# Fitting a minibinder to the charged surface of TdcF

A charged protein surface is comfortable in water, so a binder that covers it has to replace the hydrogen bonds it takes away while finding enough nonpolar surface to grip. That is the problem at this site on the reactive intermediate deaminase TdcF, where lysine and acidic side chains sit among leucine and valine on helices and neighbouring loops. All structures and binding outcomes here come from computation, and none has been measured.

The target sequence: MKNVISSELAPKAVGPYSAGIEKNGTVYLSGQLPIDAATGLMPEGIKEQTTMSLKNVESLLVSAGLSFDDVVKTTVYLSDINNFAAMNEVYQSVFKAPFPARSAFAVRDLPKGALVEIECIAIK

The starting minibinder: MTISAEAARDKDGKPWFFIYVDGVYVRLVDAEAAVEITGAKDPEDLLRRQRMLDGDSRATIQR

The binder approaches mainly with its strands. Its E6, F18, Y20 and Y25 gather around target K55, while its W16 and L28 meet target V62. Each round changes the binder and compares the result with the working design, the best so far. Changes carry forward only when the variant ranks higher.

## Round 1: R27Y

Binder R27, on the third strand, only grazes target E58. With tyrosine here, the variant ranks lower and has no reliable predicted pose. Losing a positive charge near the glutamate may matter, though so faint a contact is thin evidence.

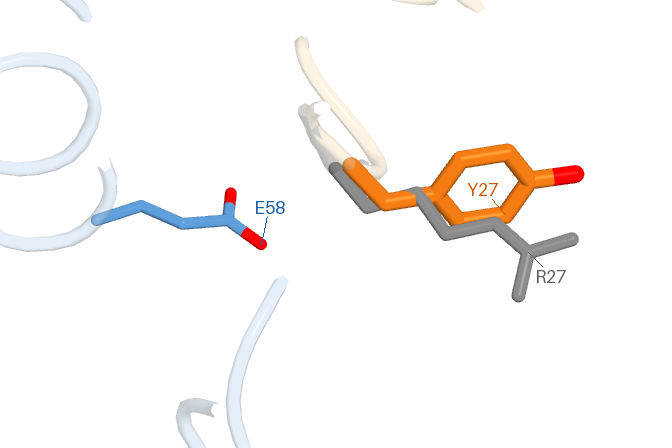
R27Y overlaid near target E58, with the old side chain gray, the new one orange and the target's residue blue. Here and below, any dashes link polar atoms that lie close in one sampled model; the text follows the consensus of the predictions, so the two can differ.

## Round 2: Y25W

On the same strand, Y25 rests against target T51, K55 and V94, hydrogen bonds to E58 and makes a backbone hydrogen bond with S93. Tryptophan reduces predicted binding, and the binder's placement becomes uncertain. The larger ring lacks a hydroxyl and probably cannot reproduce tyrosine's combination of fit and polar bonding.

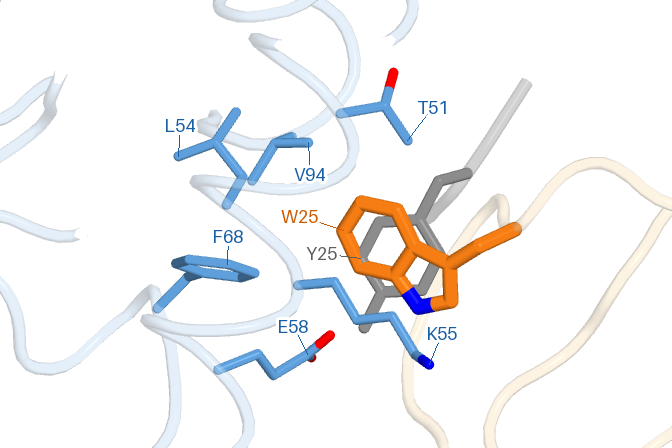
Y25W among target T51, K55, E58 and V94.

## Round 3: D56K

D56 lies on the binder's fifth strand and has no stable contact with the target. The lysine variant is expected to be a stronger binder and becomes the working design. K56 finds no steady partner in this model either, but reversing the charge may suit the site's acidic residues at a distance.

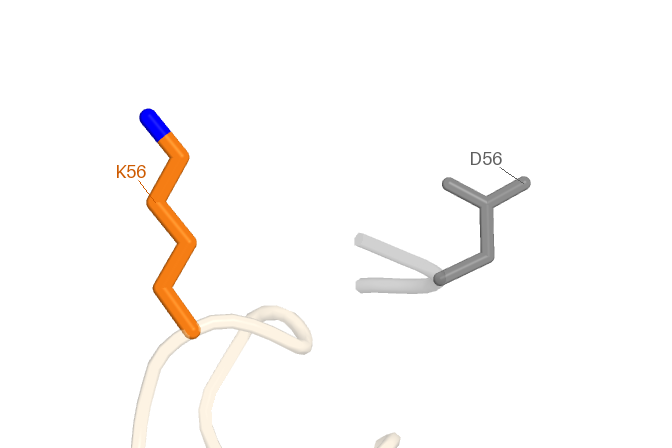
D56K overlaid, with no target residue close enough to draw.

## Round 4: R9K

Binder R9, on the first strand, brushes target L9. Lysine keeps the charge, yet is predicted to diminish binding. No dependable pose emerges, and the original light contact does not explain the loss.

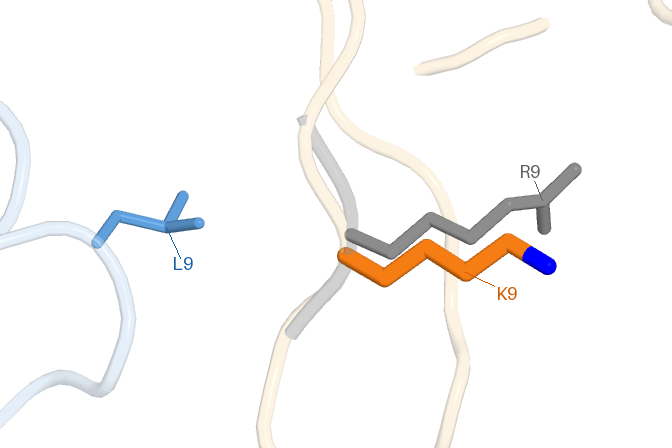
R9K beside target L9.

## Round 5: D10K

Next along the strand, D10 lightly touches target E8 and L9. Predicted binding is greatly reduced with lysine, and the complex is no longer modelled confidently. The short aspartate may help shape the binder loop that follows it, a common role for this residue.

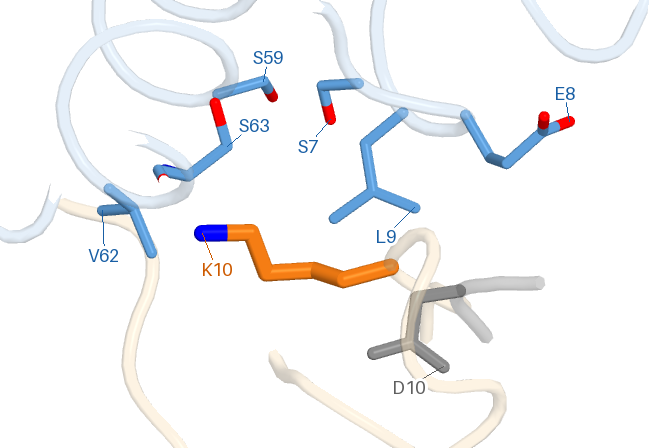
D10K overlaid near target E8, L9, V62 and S63.

## Round 6: E6Y

E6 reaches from the first strand to form a salt bridge with target K55. The tyrosine variant ranks far lower and lacks a trustworthy pose. A neutral ring cannot balance the lysine's charge, which likely makes K55 more costly to cover.

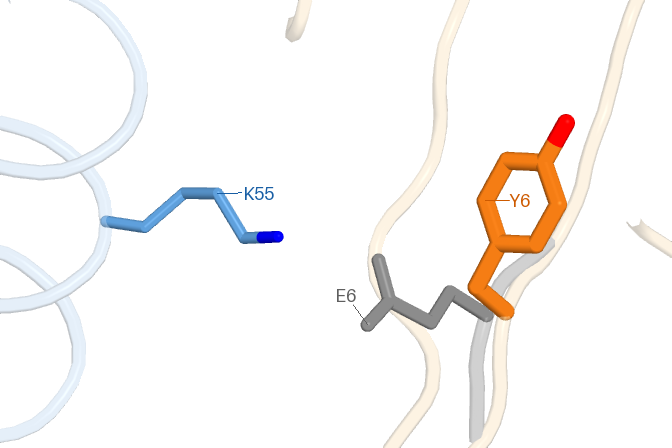
E6Y overlaid beside target K55.

## Round 7: D10E+R27Q

Both original residues make marginal contacts, D10 with target E8 and L9, and R27 with target E58. The double variant is expected to be a much weaker binder, with no clear placement. Lengthening the acid could disturb the nearby loop, and glutamine removes a positive charge, but the two effects cannot be separated.

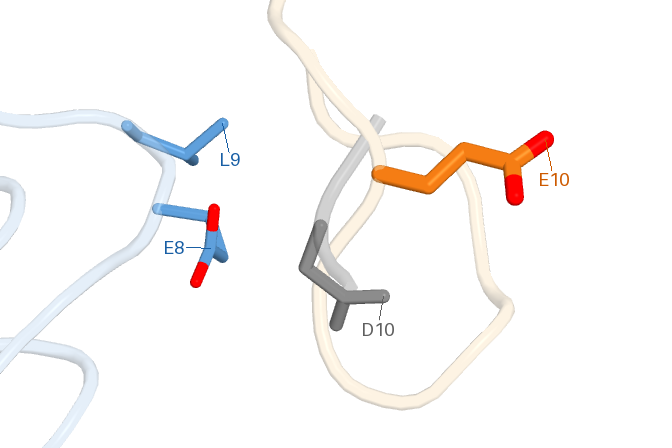
D10E overlaid near target E8 and L9.

## Round 8: S4V+V26K

S4, on the first strand, has no lasting target contact, while V26, on the third, skims target S93 and V94. Predicted binding is improved, and both changes are kept. The contacts stay as they were, so they offer no explanation. Valine's preference for strands and lysine's added charge are both possible contributors.

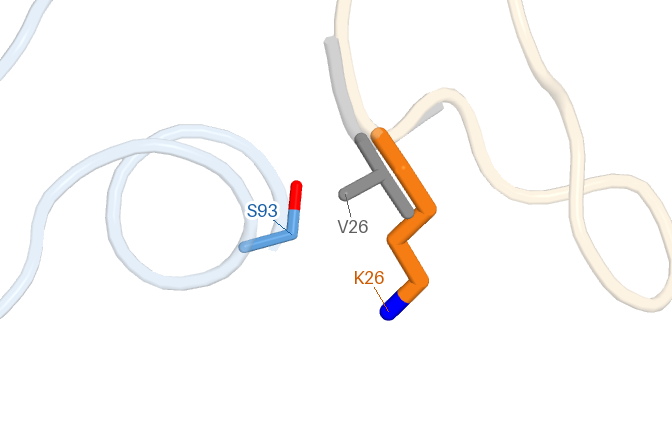
V26K beside target S93.

## Round 9: A8R+L53V

Binder A8, on the first strand, just reaches target L9, and L53, on the fourth, has no steady target partner. Together the changes are predicted to boost binding greatly, and both join the working design.

R8 now lies against target L9 and A38, while V53 still makes no stable contact. Elsewhere, binder K56 gains a salt bridge with target D36. Arginine's reach plausibly extends the interface across the target's loops, although this round does not isolate it from L53V.

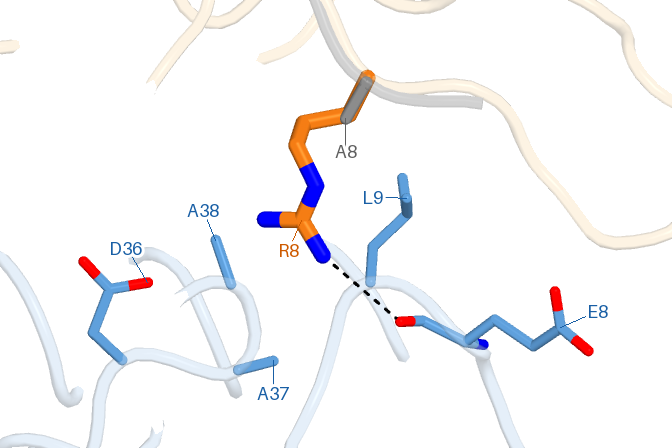
A8R among target E8, L9, D36, A37 and A38.

## Round 10: R8V+R27K

Binder R8 spans target L9 and A38, and R27 grazes target E58. With valine and lysine in their places, the design ranks lower.

V8 keeps L9 but misses A38, and K27 still brushes E58. Binder L28 loses its packing against target S59, and a close approach between like charges, binder R58 and target K55, also disappears. The lost packing suggests that length matters at position 8, though R27K may share the cost.

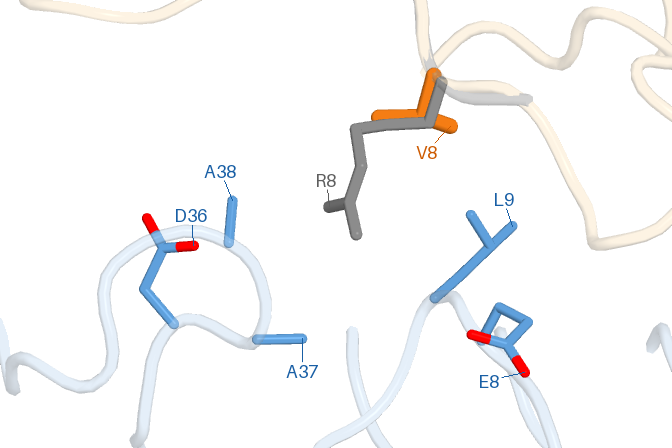
R8V near target L9, D36 and A38.

## Round 11: F18Y+Y25L

F18, on the second strand, presses against target K55, as does Y25, which also bonds to target E58 and S93. Predicted binding is sharply reduced by this pair, and no convincing pose remains. Leucine has neither tyrosine's ring nor its hydroxyl, a likely problem, but the new hydroxyl at position 18 could also hurt.

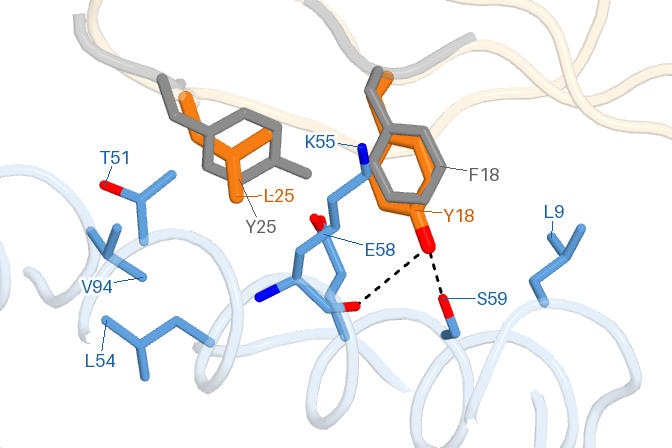
F18Y+Y25L among target T51, K55, E58, S59 and V94.

## Round 12: W16L+F18Q

On the second strand, W16 covers target L9 and V62, and F18 lies against target K55. Replacing both rings gives a variant that ranks far lower and cannot be placed with confidence. Smaller leucine and polar glutamine probably leave too little nonpolar contact, though their separate shares are unknown.

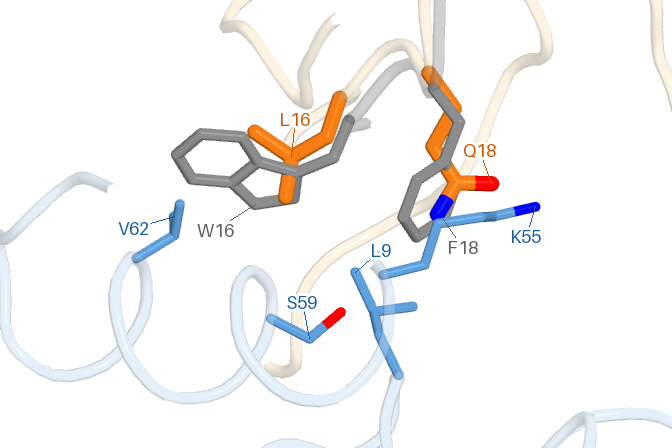
W16L+F18Q facing target L9, K55, S59 and V62.

## Round 13: F18W+V35M

F18 contacts target K55, while V35, in the binder's first helix, has no consistent target contact. This variant is expected to be a weaker binder.

W18 keeps K55 and adds target L9, and M35 gains no partner. Binder K11 picks up a backbone hydrogen bond to target E8, and binder R58 no longer crowds K55. These seemingly helpful shifts do not explain the result, so perhaps one of the larger side chains strains the binder.

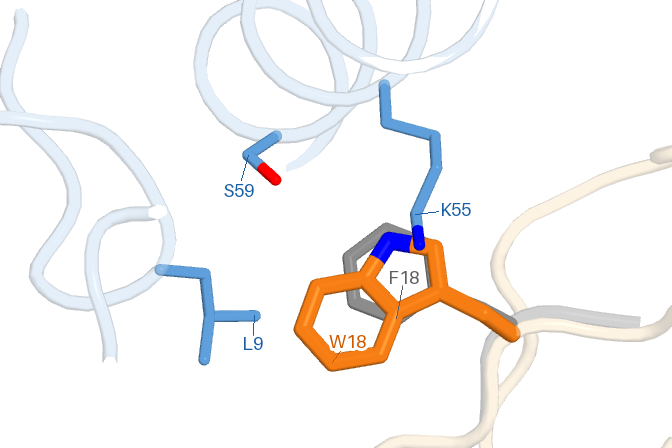
F18W near target L9, K55 and S59.

## Round 14: R9K

R9, still only brushing target L9, is changed to lysine in the current working design. Predicted binding is essentially unchanged, so arginine stays. K9 makes the same faint contact. The contrast with round 4 suggests that the changes kept since then make this swap easier to tolerate.

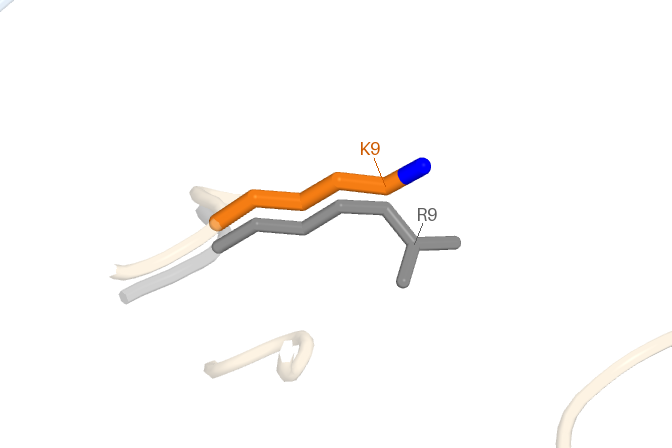
R9K, with no target residue near enough to show.

## Round 15: K26L

Binder K26 sits at the fringe of target S93 and V94. Leucine ranks about level and is not adopted. L26 has no stable target contact, binder Y25 trades packing against target V94 for E58, and binder R58 parts from target K55. A positive charge at position 26 appears dispensable here.

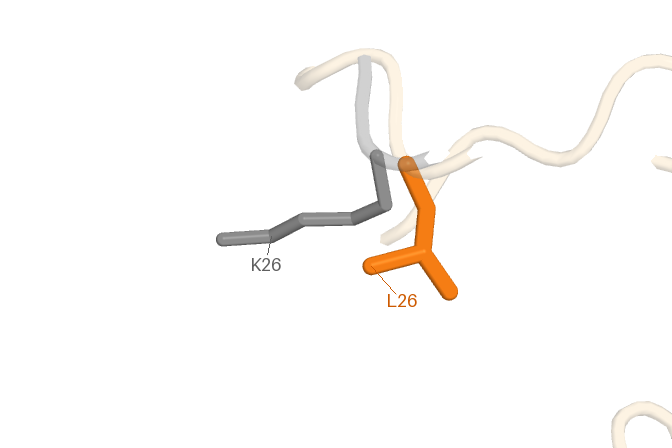
K26L, with no target residue within drawing distance.

## Round 16: K11E+F18Y

K11, in a binder loop, leans on target E8, and F18 on target K55. The pair is predicted to diminish binding greatly.

Both contacts persist, Y18 adds a hydrogen bond to target S59, and binder R58 is no longer close to K55. However, E11 puts an acid against an acid, and the likely repulsion may add to any cost of enclosing the tyrosine hydroxyl.

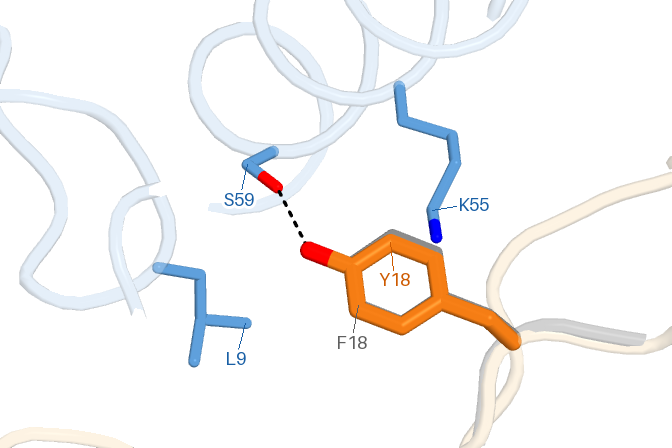
F18Y beside target L9, K55 and S59.

## Round 17: D10R

Binder D10 makes only glancing contact with target E8 and L9. With arginine, predicted binding is reduced.

R10 settles against target E8, L9 and S63, and binder K11 gains a backbone hydrogen bond to E8, but binder W16 loses L9. The trade may be a poor one. Since every variant replacing D10 ranks lower, a local structural role for aspartate remains plausible.

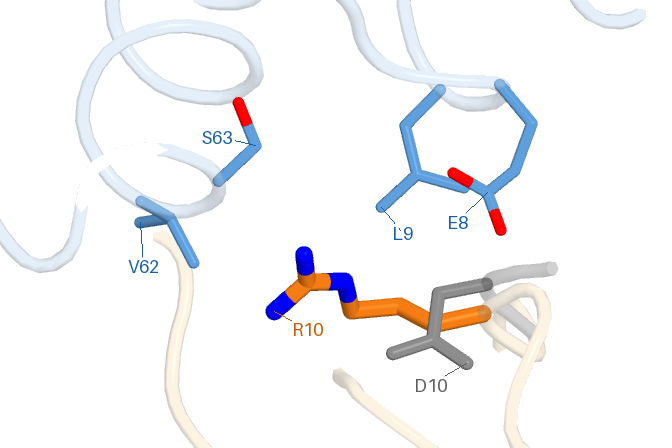
D10R among target E8, L9, V62 and S63.

## Round 18: R9K+F18Y

Binder R9 skims target L9, and F18 rests on target K55. The combination ranks lower.

K9 keeps its light touch, Y18 holds K55 and bonds to target S59, and binder R58 again leaves K55. Because R9K alone is about neutral in this background, F18Y is the likely cause. Its hydrogen bond may not repay the cost of taking a hydroxyl out of water.

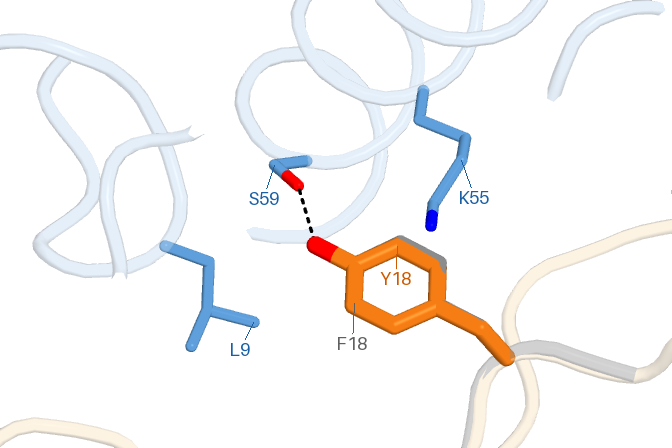
F18Y with target L9, K55 and S59.

## The final design and what TdcF asks of it

The best design comes from round 9 and carries S4V+A8R+V26K+L53V+D56K. It ranks far higher than the start, and its interface is predicted with confidence.

The final sequence: MTIVAEARRDKDGKPWFFIYVDGVYKRLVDAEAAVEITGAKDPEDLLRRQRMVDGKSRATIQR

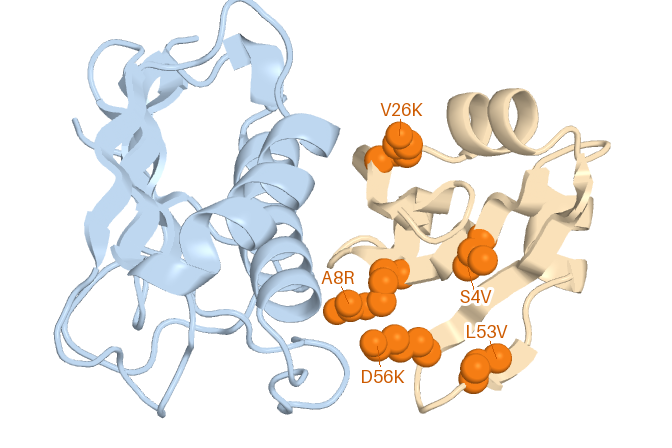
The whole final complex, with the target pale blue, the binder pale orange and the side chains that differ from the start as orange spheres.

The predictions favor surrounding target K55 with an acid at binder position 6, phenylalanine at 18 and tyrosine at 25, which also bonds to target E58. Binder Y20 adds a hydrogen bond to K55, and the large nonpolar W16 and L28 cover target L9 and V62, although Y20 and L28 are never varied. Toward the target's loops, the favored design has long, positive side chains, with R8 against target L9 and A38 and K56 paired with target D36.

The predictions also favor keeping binder D10 and R27 despite their light contacts, whereas position 26 accepts lysine or leucine. They argue against removing or enlarging the central aromatic rings, giving up the salt bridge to target K55, and probably placing an acid at binder position 11. Extra contacts alone are a poor guide here, since several variants gain them and are still expected to bind more weakly.